A nanobody against an SH3 domain-containing protein from Stomatobaculum

Let us begin with the surface the binder covers. Our target is an SH3 domain-containing protein from Stomatobaculum, and the sequence here may be just one domain of it. The site combines a largely nonpolar patch of prolines, an alanine and aromatic rings with polar groups, including a glutamate and an asparagine in loops.

The target sequence is: MYLVCRSAAMYHSLTMFVSNCAESISLRESPSTQARALRQSPFGAPVTVLESAENGFYEVIYNGRRGYALAQYLSY

The starting nanobody is: QVQLQESGGGLVQAGGSLRLSCAASGSPVSNYVNTWYRQAPGKQREWVATMLRSGDTYYASSVEGRFTLSRDNAKNTVYLQMNSLKPEDTAVYYCNLYRRRVHYWGQGTQVTVSS

Predicted complex (target, then binder):
Amino acid sequence: MYLVCRSAAMYHSLTMFVSNCAESISLRESPSTQARALRQSPFGAPVTVLESAENGFYEVIYNGRRGYALAQYLSY
Amino acid sequence: QVQLQESGGGLVQAGGSLRLSCAASGSPVSNYVNTWYRQAPGKQREWVATMLRSGDTYYASSVEGRFTLSRDNAKNTVYLQMNSLKPEDTAVYYCNLYRRRVHYWGQGTQVTVSS
């Protein structure tokens, strides 16, 4: 029995879109508003939601980069 | 009331180039976040590229290095320069302007890339 299916199922199940912002949001290296911003994700860009994280963040993949974004800025 | 008119689509061989234009009337394009989306038959609409009001640009990884956004404020037009085109770039391309929760859309322009 191999756990690849569990990982794949977790990682491809949910697409959300950057929203509720003026122009863009930060993709951060850890789930904190004080964490280093890795890049900006503009309004309307898709992200893949992997898991909920602390402090109101989701762990996401944006444009091939893994990081954390505030859930309040993501919508279906 | 902002109105958008897209143009510049067409048929091109793989490896070729096209420049899409999105001419706006009713308000300066520089007041808006500009996004290009594309949609191929039977597929979901795909984000392609965004220019913020500052002029900062962001690209989907599938087009980065090949597509370039620009803006000409005197002509009130935004452009998507598409180089090194591939068959997978075949789609209807839509211009979007966004500000203050309001979206304005163009009608779309067809891009067809033959191999």

Numbering runs sequentially along each chain and follows no antibody scheme. Every structure and binding outcome you will meet here is computed, and none has been measured.

At the start, the binder's Val33 in CDR1 and Leu52 and Arg53 in CDR2 gather around target Glu23. Framework Trp47 lies across the target's Pro42, Ala45, Pro46 and Tyr62, while Tyr98 and His103 in CDR3 rest against target Phe43. In each round a script makes replacements in the binder, working from the best design so far, which we call the parent and use for comparison.

Round one tries Tyr98Phe, and the predicted effect is strongly negative. The CDR3 tyrosine leans on target Phe43, and with phenylalanine there the binder can no longer be placed reliably. Only a hydroxyl has gone, which suggests that this group matters in this parent.

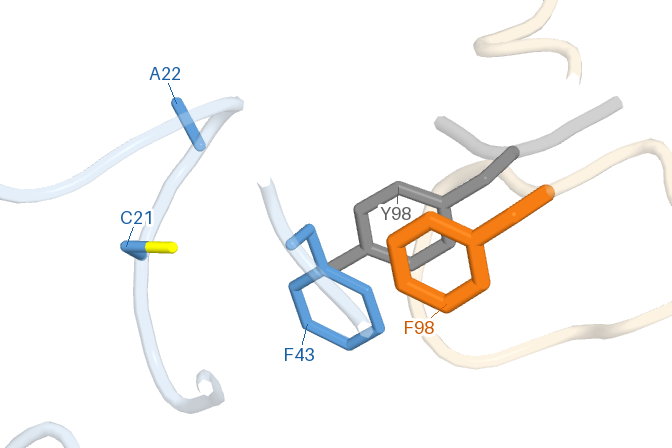
Tyr98Phe near target Cys21, Ala22 and Phe43, with the old side chain in gray, the new one in orange and target residues in blue. Only one of the repeated predictions is pictured each time, with dashes for its possible hydrogen bonds; a bond that most other predictions lack is treated as absent in the text.

Round two pairs Leu52Phe with Tyr58Phe in CDR2, for a large negative predicted effect. In the parent, Leu52 touches target Glu23, and Tyr58 covers target Gln40 and Pro42. The variant has no dependable binding arrangement. Either the added bulk or the missing hydroxyl could be responsible.

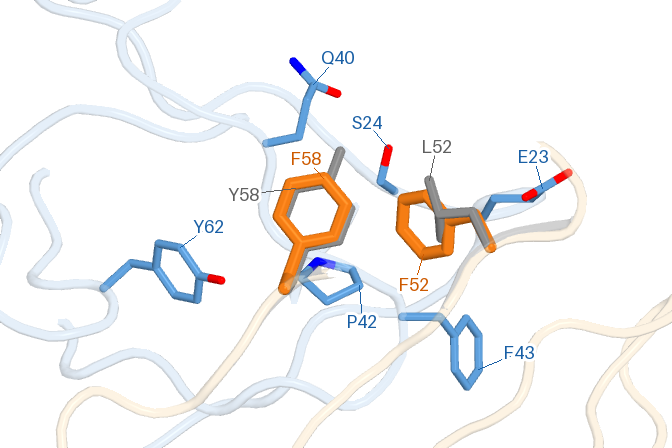
Leu52Phe and Tyr58Phe overlaid on the parent's pose, with target Glu23, Gln40 and Pro42.

With Arg53Lys and Tyr98Ile, round three has a sharply negative predicted effect. Arg53 holds target Glu23 through a salt bridge, a backbone hydrogen bond and packing, while Tyr98 meets target Phe43. Lysine keeps the charge and isoleucine is nonpolar, yet no convincing complex forms. The altered shapes may matter, though we cannot say which.

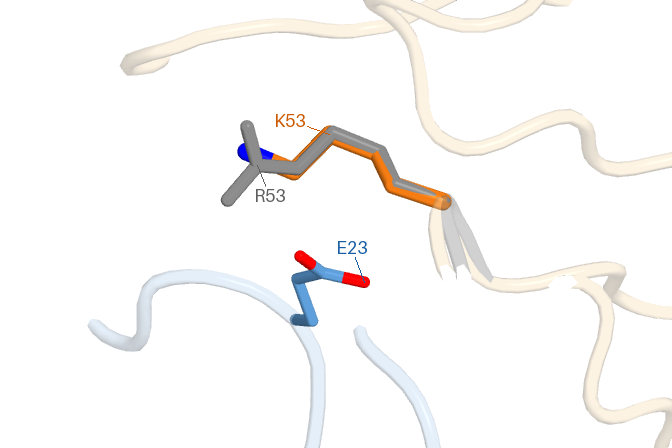
Arg53Lys beside target Glu23, overlaid on the parent's pose.

Round four combines Thr50Ile and Tyr98Phe. The predicted effect is strongly negative. Thr50 in CDR2 sits against target Pro42 and Tyr98 against target Phe43, but the variant's position is too uncertain to read its contacts. Since Tyr98Phe does badly alone, we learn little about isoleucine at 50.

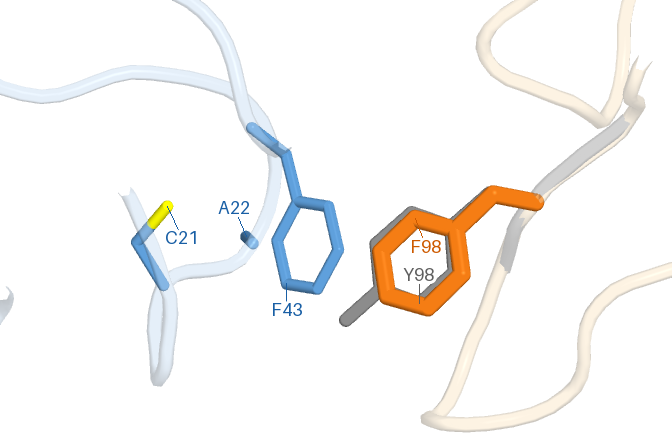
Tyr98Phe in the parent's pose, with target Cys21, Ala22 and Phe43.

For Asn31Ser in round five, the predicted effect is negative. This CDR1 asparagine has no consistent contact with the target, yet the serine variant cannot be placed with confidence. The contacts do not explain the result.

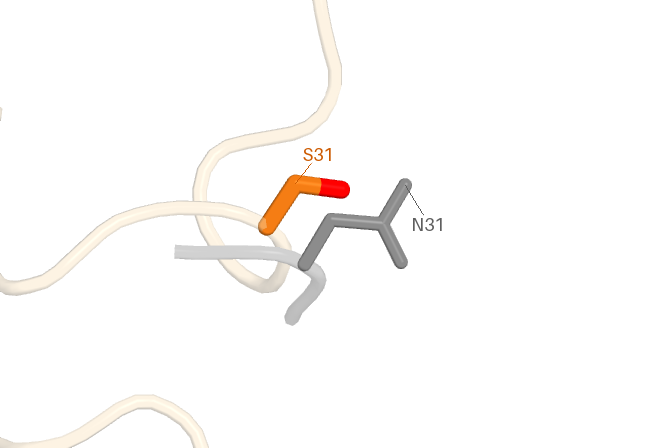
Asn31Ser, with no target residue near enough to draw.

Round six brings Thr35Ser and Leu52Ala, whose predicted effect is heavily negative. Thr35 in CDR1 only grazes target Phe43, and Leu52 lies against target Glu23. Both replacements shorten a side chain, so lost packing is a plausible reason why no clear binding arrangement emerges.

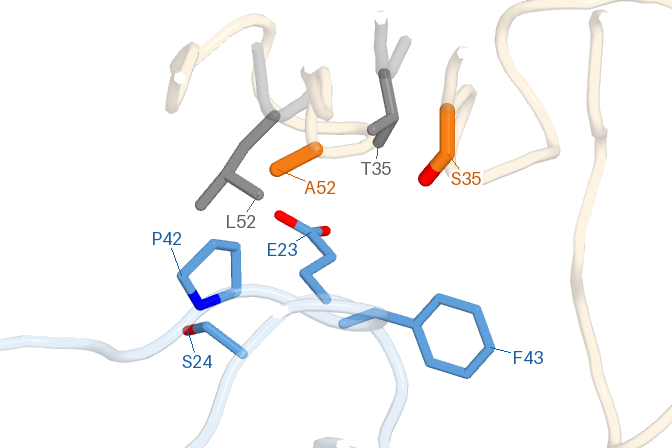
Leu52Ala and Thr35Ser with target Glu23, Ser24, Pro42 and Phe43.

In round seven, Leu52Tyr and Tyr59Leu give a large negative predicted effect. The parent has Leu52 on target Glu23 and a backbone hydrogen bond from Tyr59, also in CDR2, to target Asn63. The variant yields no trustworthy contacts. A backbone bond need not depend on the side chain, so we might suspect the ring at 52, but it is not tested alone.

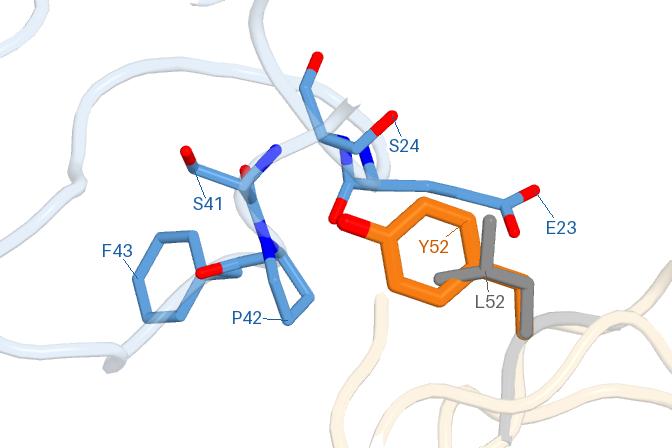
Leu52Tyr overlaid on the parent's pose, near target Glu23, Ser24 and Pro42.

Round eight tries His103Phe, and the predicted effect is positive. This CDR3 position rests against target Phe43 both before and after. Phenylalanine offers a larger, less polar ring than histidine, which probably makes it a better partner for the target's own nonpolar ring. His103Phe is carried forward.

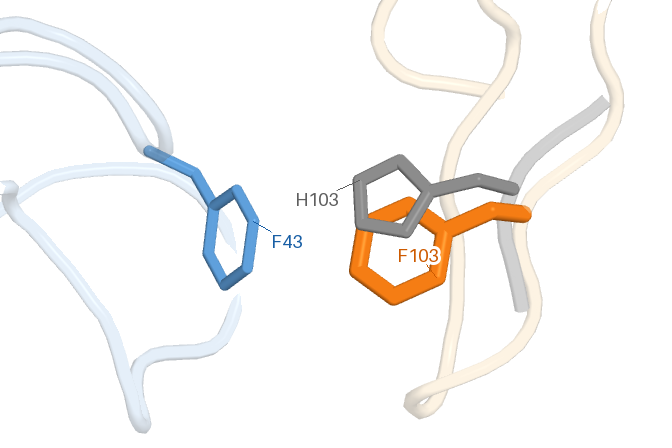
His103Phe beside target Phe43.

Round nine introduces Tyr58Arg and Tyr59Arg, with a strongly negative predicted effect. The parent's Tyr58 lies over target Gln40 and Pro42, and Tyr59 makes its backbone bond to target Asn63. With the arginines, the binder finds no reliable placement. Adjacent positive charges may be unwelcome at a site that includes target Arg39.

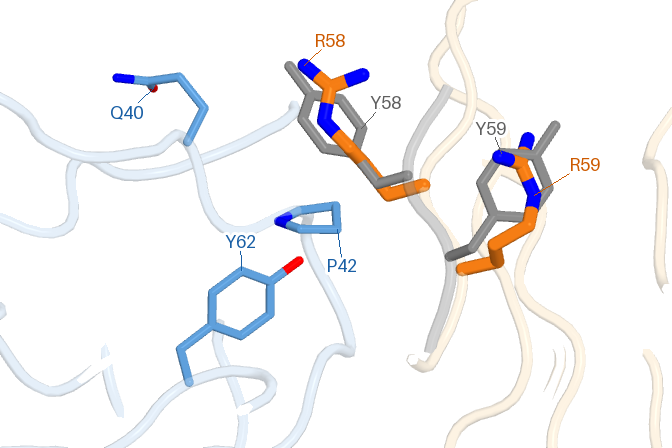
Tyr58Arg and Tyr59Arg with target Gln40, Pro42 and Tyr62.

With Arg53Thr and Tyr98Met, round ten has a positive predicted effect. Threonine gives up the salt bridge to target Glu23, but retains the packing and backbone hydrogen bond and adds another hydrogen bond to that glutamate. A short hydroxyl side chain is a natural donor to a carboxylate.

In this parent, Tyr98 also hydrogen-bonds to the backbone of target Cys21. Methionine loses that bond and stays against target Phe43, perhaps helped by its flexibility, so a hydroxyl at 98 is not always needed. Elsewhere, binder Arg101 gains packing with target Asn20 and Phe43. We cannot divide the credit, and both replacements enter the parent.

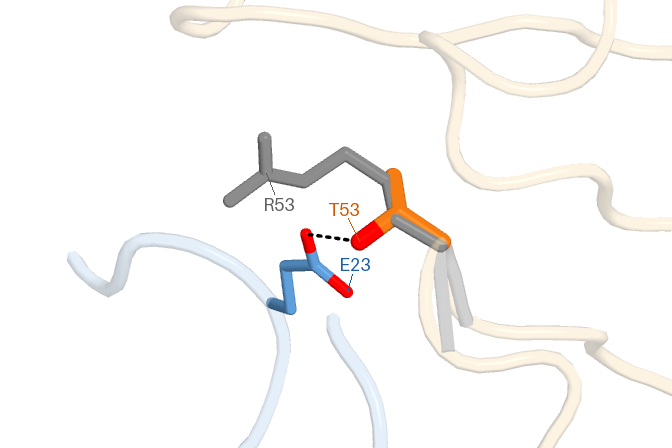
Arg53Thr beside target Glu23.

Round eleven makes the single replacement Thr53Lys, and its predicted effect is sharply negative. The threonine's hydrogen bonds and packing with target Glu23 give way to an uncertain complex. Lysine could in principle pair with glutamate, so we infer that geometry counts for more here than opposite charge alone.

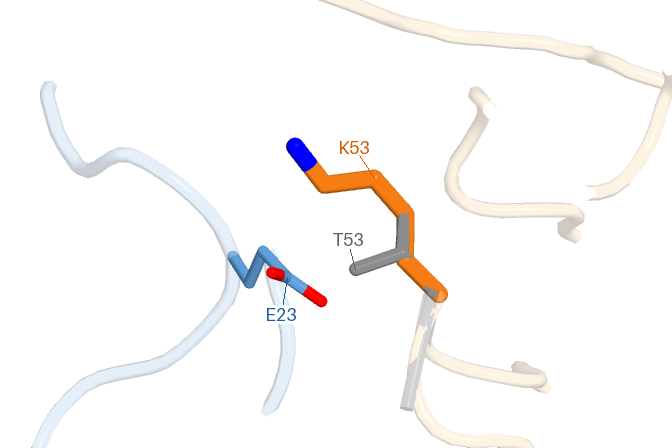
Thr53Lys beside target Glu23.

For Val33Lys in round twelve, the predicted effect is large and negative. Valine presses against target Glu23 from CDR1, whereas the lysine variant has no credible placement. A long, charged chain may not fit where a compact, branched one does.

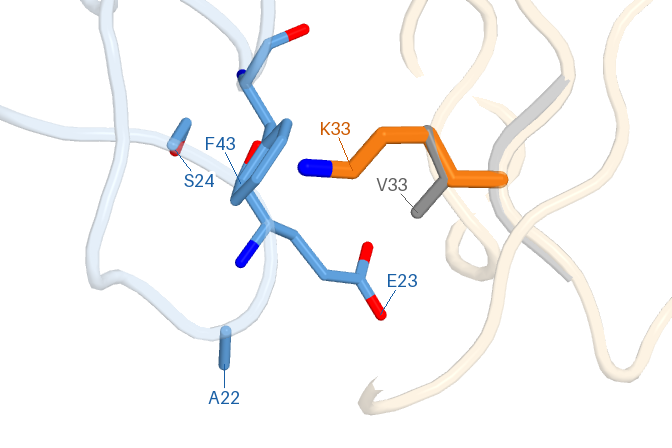
Val33Lys in the parent's pose, with target Ala22, Glu23, Ser24 and Phe43.

Round thirteen pairs Leu52Asn with Tyr58Arg. Their predicted effect is strongly negative. Leu52 meets target Glu23 and Tyr58 meets target Gln40 and Pro42, but we cannot tell where the new side chains settle. Losing nonpolar surface at 52 and adding positive charge at 58 are both possible causes.

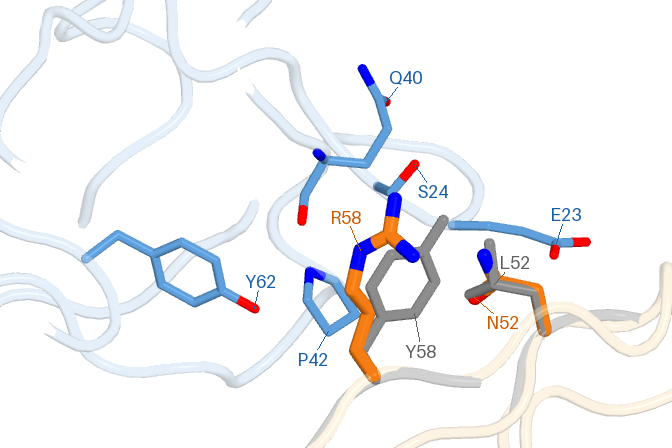
Tyr58Arg and Leu52Asn overlaid on the parent's pose, with target Glu23, Gln40 and Pro42.

In round fourteen, Thr53Tyr and Arg101Asn have a heavily negative predicted effect. Thr53 hydrogen-bonds to target Glu23, while Arg101 in CDR3 hydrogen-bonds to target Asn20 and lies against it and Phe43. No well-defined complex survives. Tyrosine may be too bulky, or asparagine too short to reach.

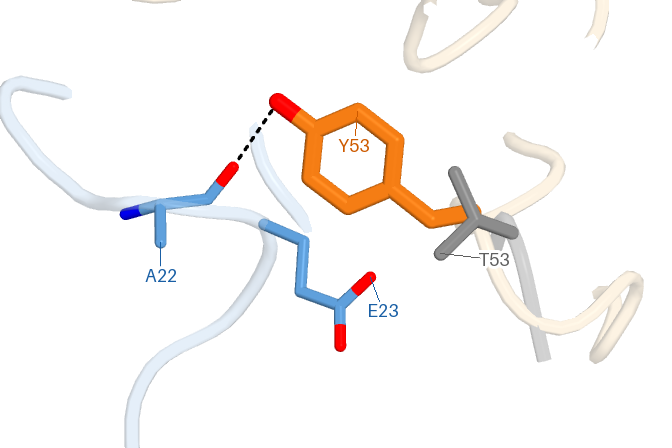
Thr53Tyr near target Ala22 and Glu23.

Round fifteen brings Tyr58Asp and Arg101Lys, whose predicted effect is positive. Position 58 changes partners: the tyrosine covers target Gln40 and Pro42, whereas the aspartate forms a salt bridge with target Arg39 and both touches and hydrogen-bonds to target Tyr62. A preference for negative charge here would also fit the poor showing of both variants with arginine at 58.

Lys101 keeps the hydrogen bond and packing with target Asn20 but leaves Phe43, and binder Leu52 gains contact with target Ser24. The salt bridge is an appealing explanation, although neither replacement is isolated. Both are carried forward.

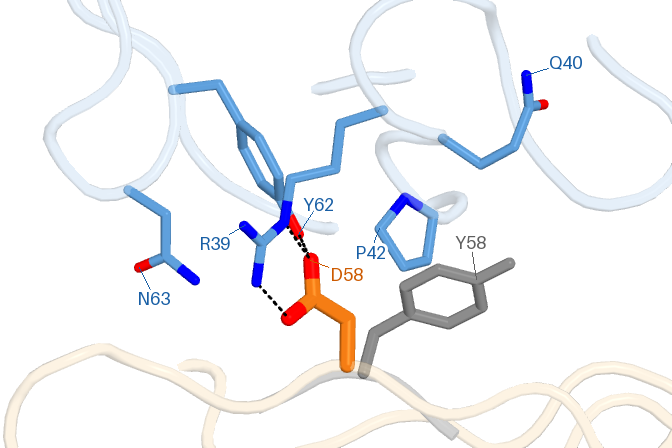
Tyr58Asp with target Arg39, Gln40, Pro42 and Tyr62.

Round sixteen tries Tyr59Ala, and the predicted effect is essentially neutral. Alanine makes the same backbone hydrogen bond to target Asn63 as tyrosine, which suggests that the ring contributes little. The parent keeps Tyr59.

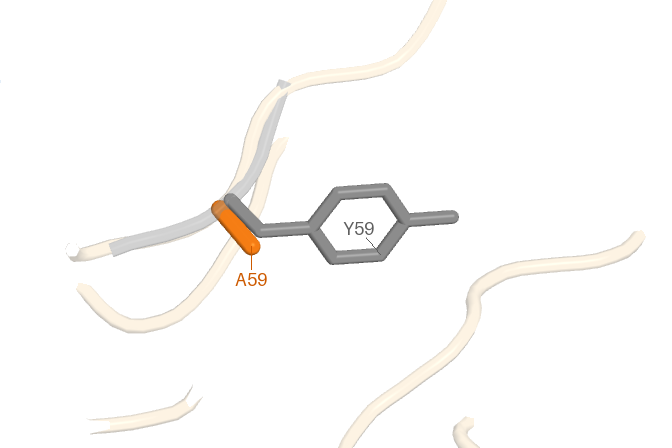
Tyr59Ala, with no target residue close enough to show.

The best design overall therefore comes from round fifteen and carries Arg53Thr, Tyr58Asp, Tyr98Met, Arg101Lys and His103Phe. It is predicted to be far better than the start, and its interface is modelled with confidence.

Its sequence is: QVQLQESGGGLVQAGGSLRLSCAASGSPVSNYVNTWYRQAPGKQREWVATMLTSGDTDYASSVEGRFTLSRDNAKNTVYLQMNSLKPEDTAVYYCNLMRRKVFYWGQGTQVTVSS

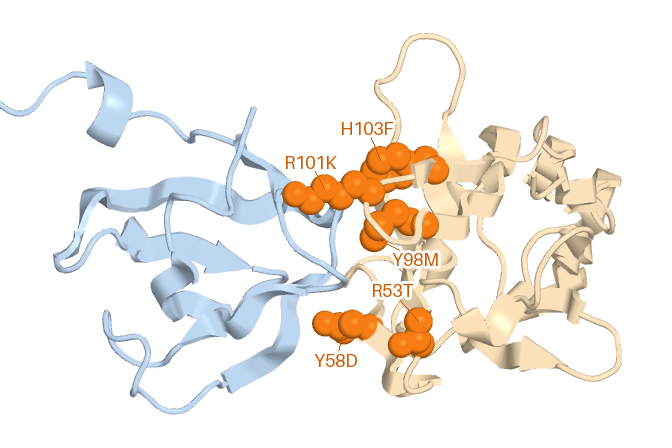
The whole final complex, with the target in pale blue, the binder in pale orange and side chains that differ from the start as orange spheres.

So what does this target want from a binder? Around target Glu23, the predictions favor packing from the binder's Val33 and Leu52 and a short hydrogen-bond donor, threonine, at 53. Against target Phe43 they favor a nonpolar ring at 103, with methionine accepted at 98 in the company of Thr53. The best design answers target Arg39 with acids, Asp58 and framework Glu64, and reaches target Asn20 with the long donor side chain of Lys101.

On the nonpolar patch, that design retains Trp47 and Thr50, although neither is tested alone. Its Tyr59 and Ser61 hold target Asn63 through backbone hydrogen bonds, and the side chain at 59 can shrink with little predicted change.

The predictions argue against lysine at binder position 33 or 53, however inviting the nearby glutamate looks, and against serine at 31 or phenylalanine at 98 in the starting design. From paired replacements, and so less firmly, they also discourage arginine at 58 and any exchange of Leu52 for a ring, a much smaller side chain or a polar one.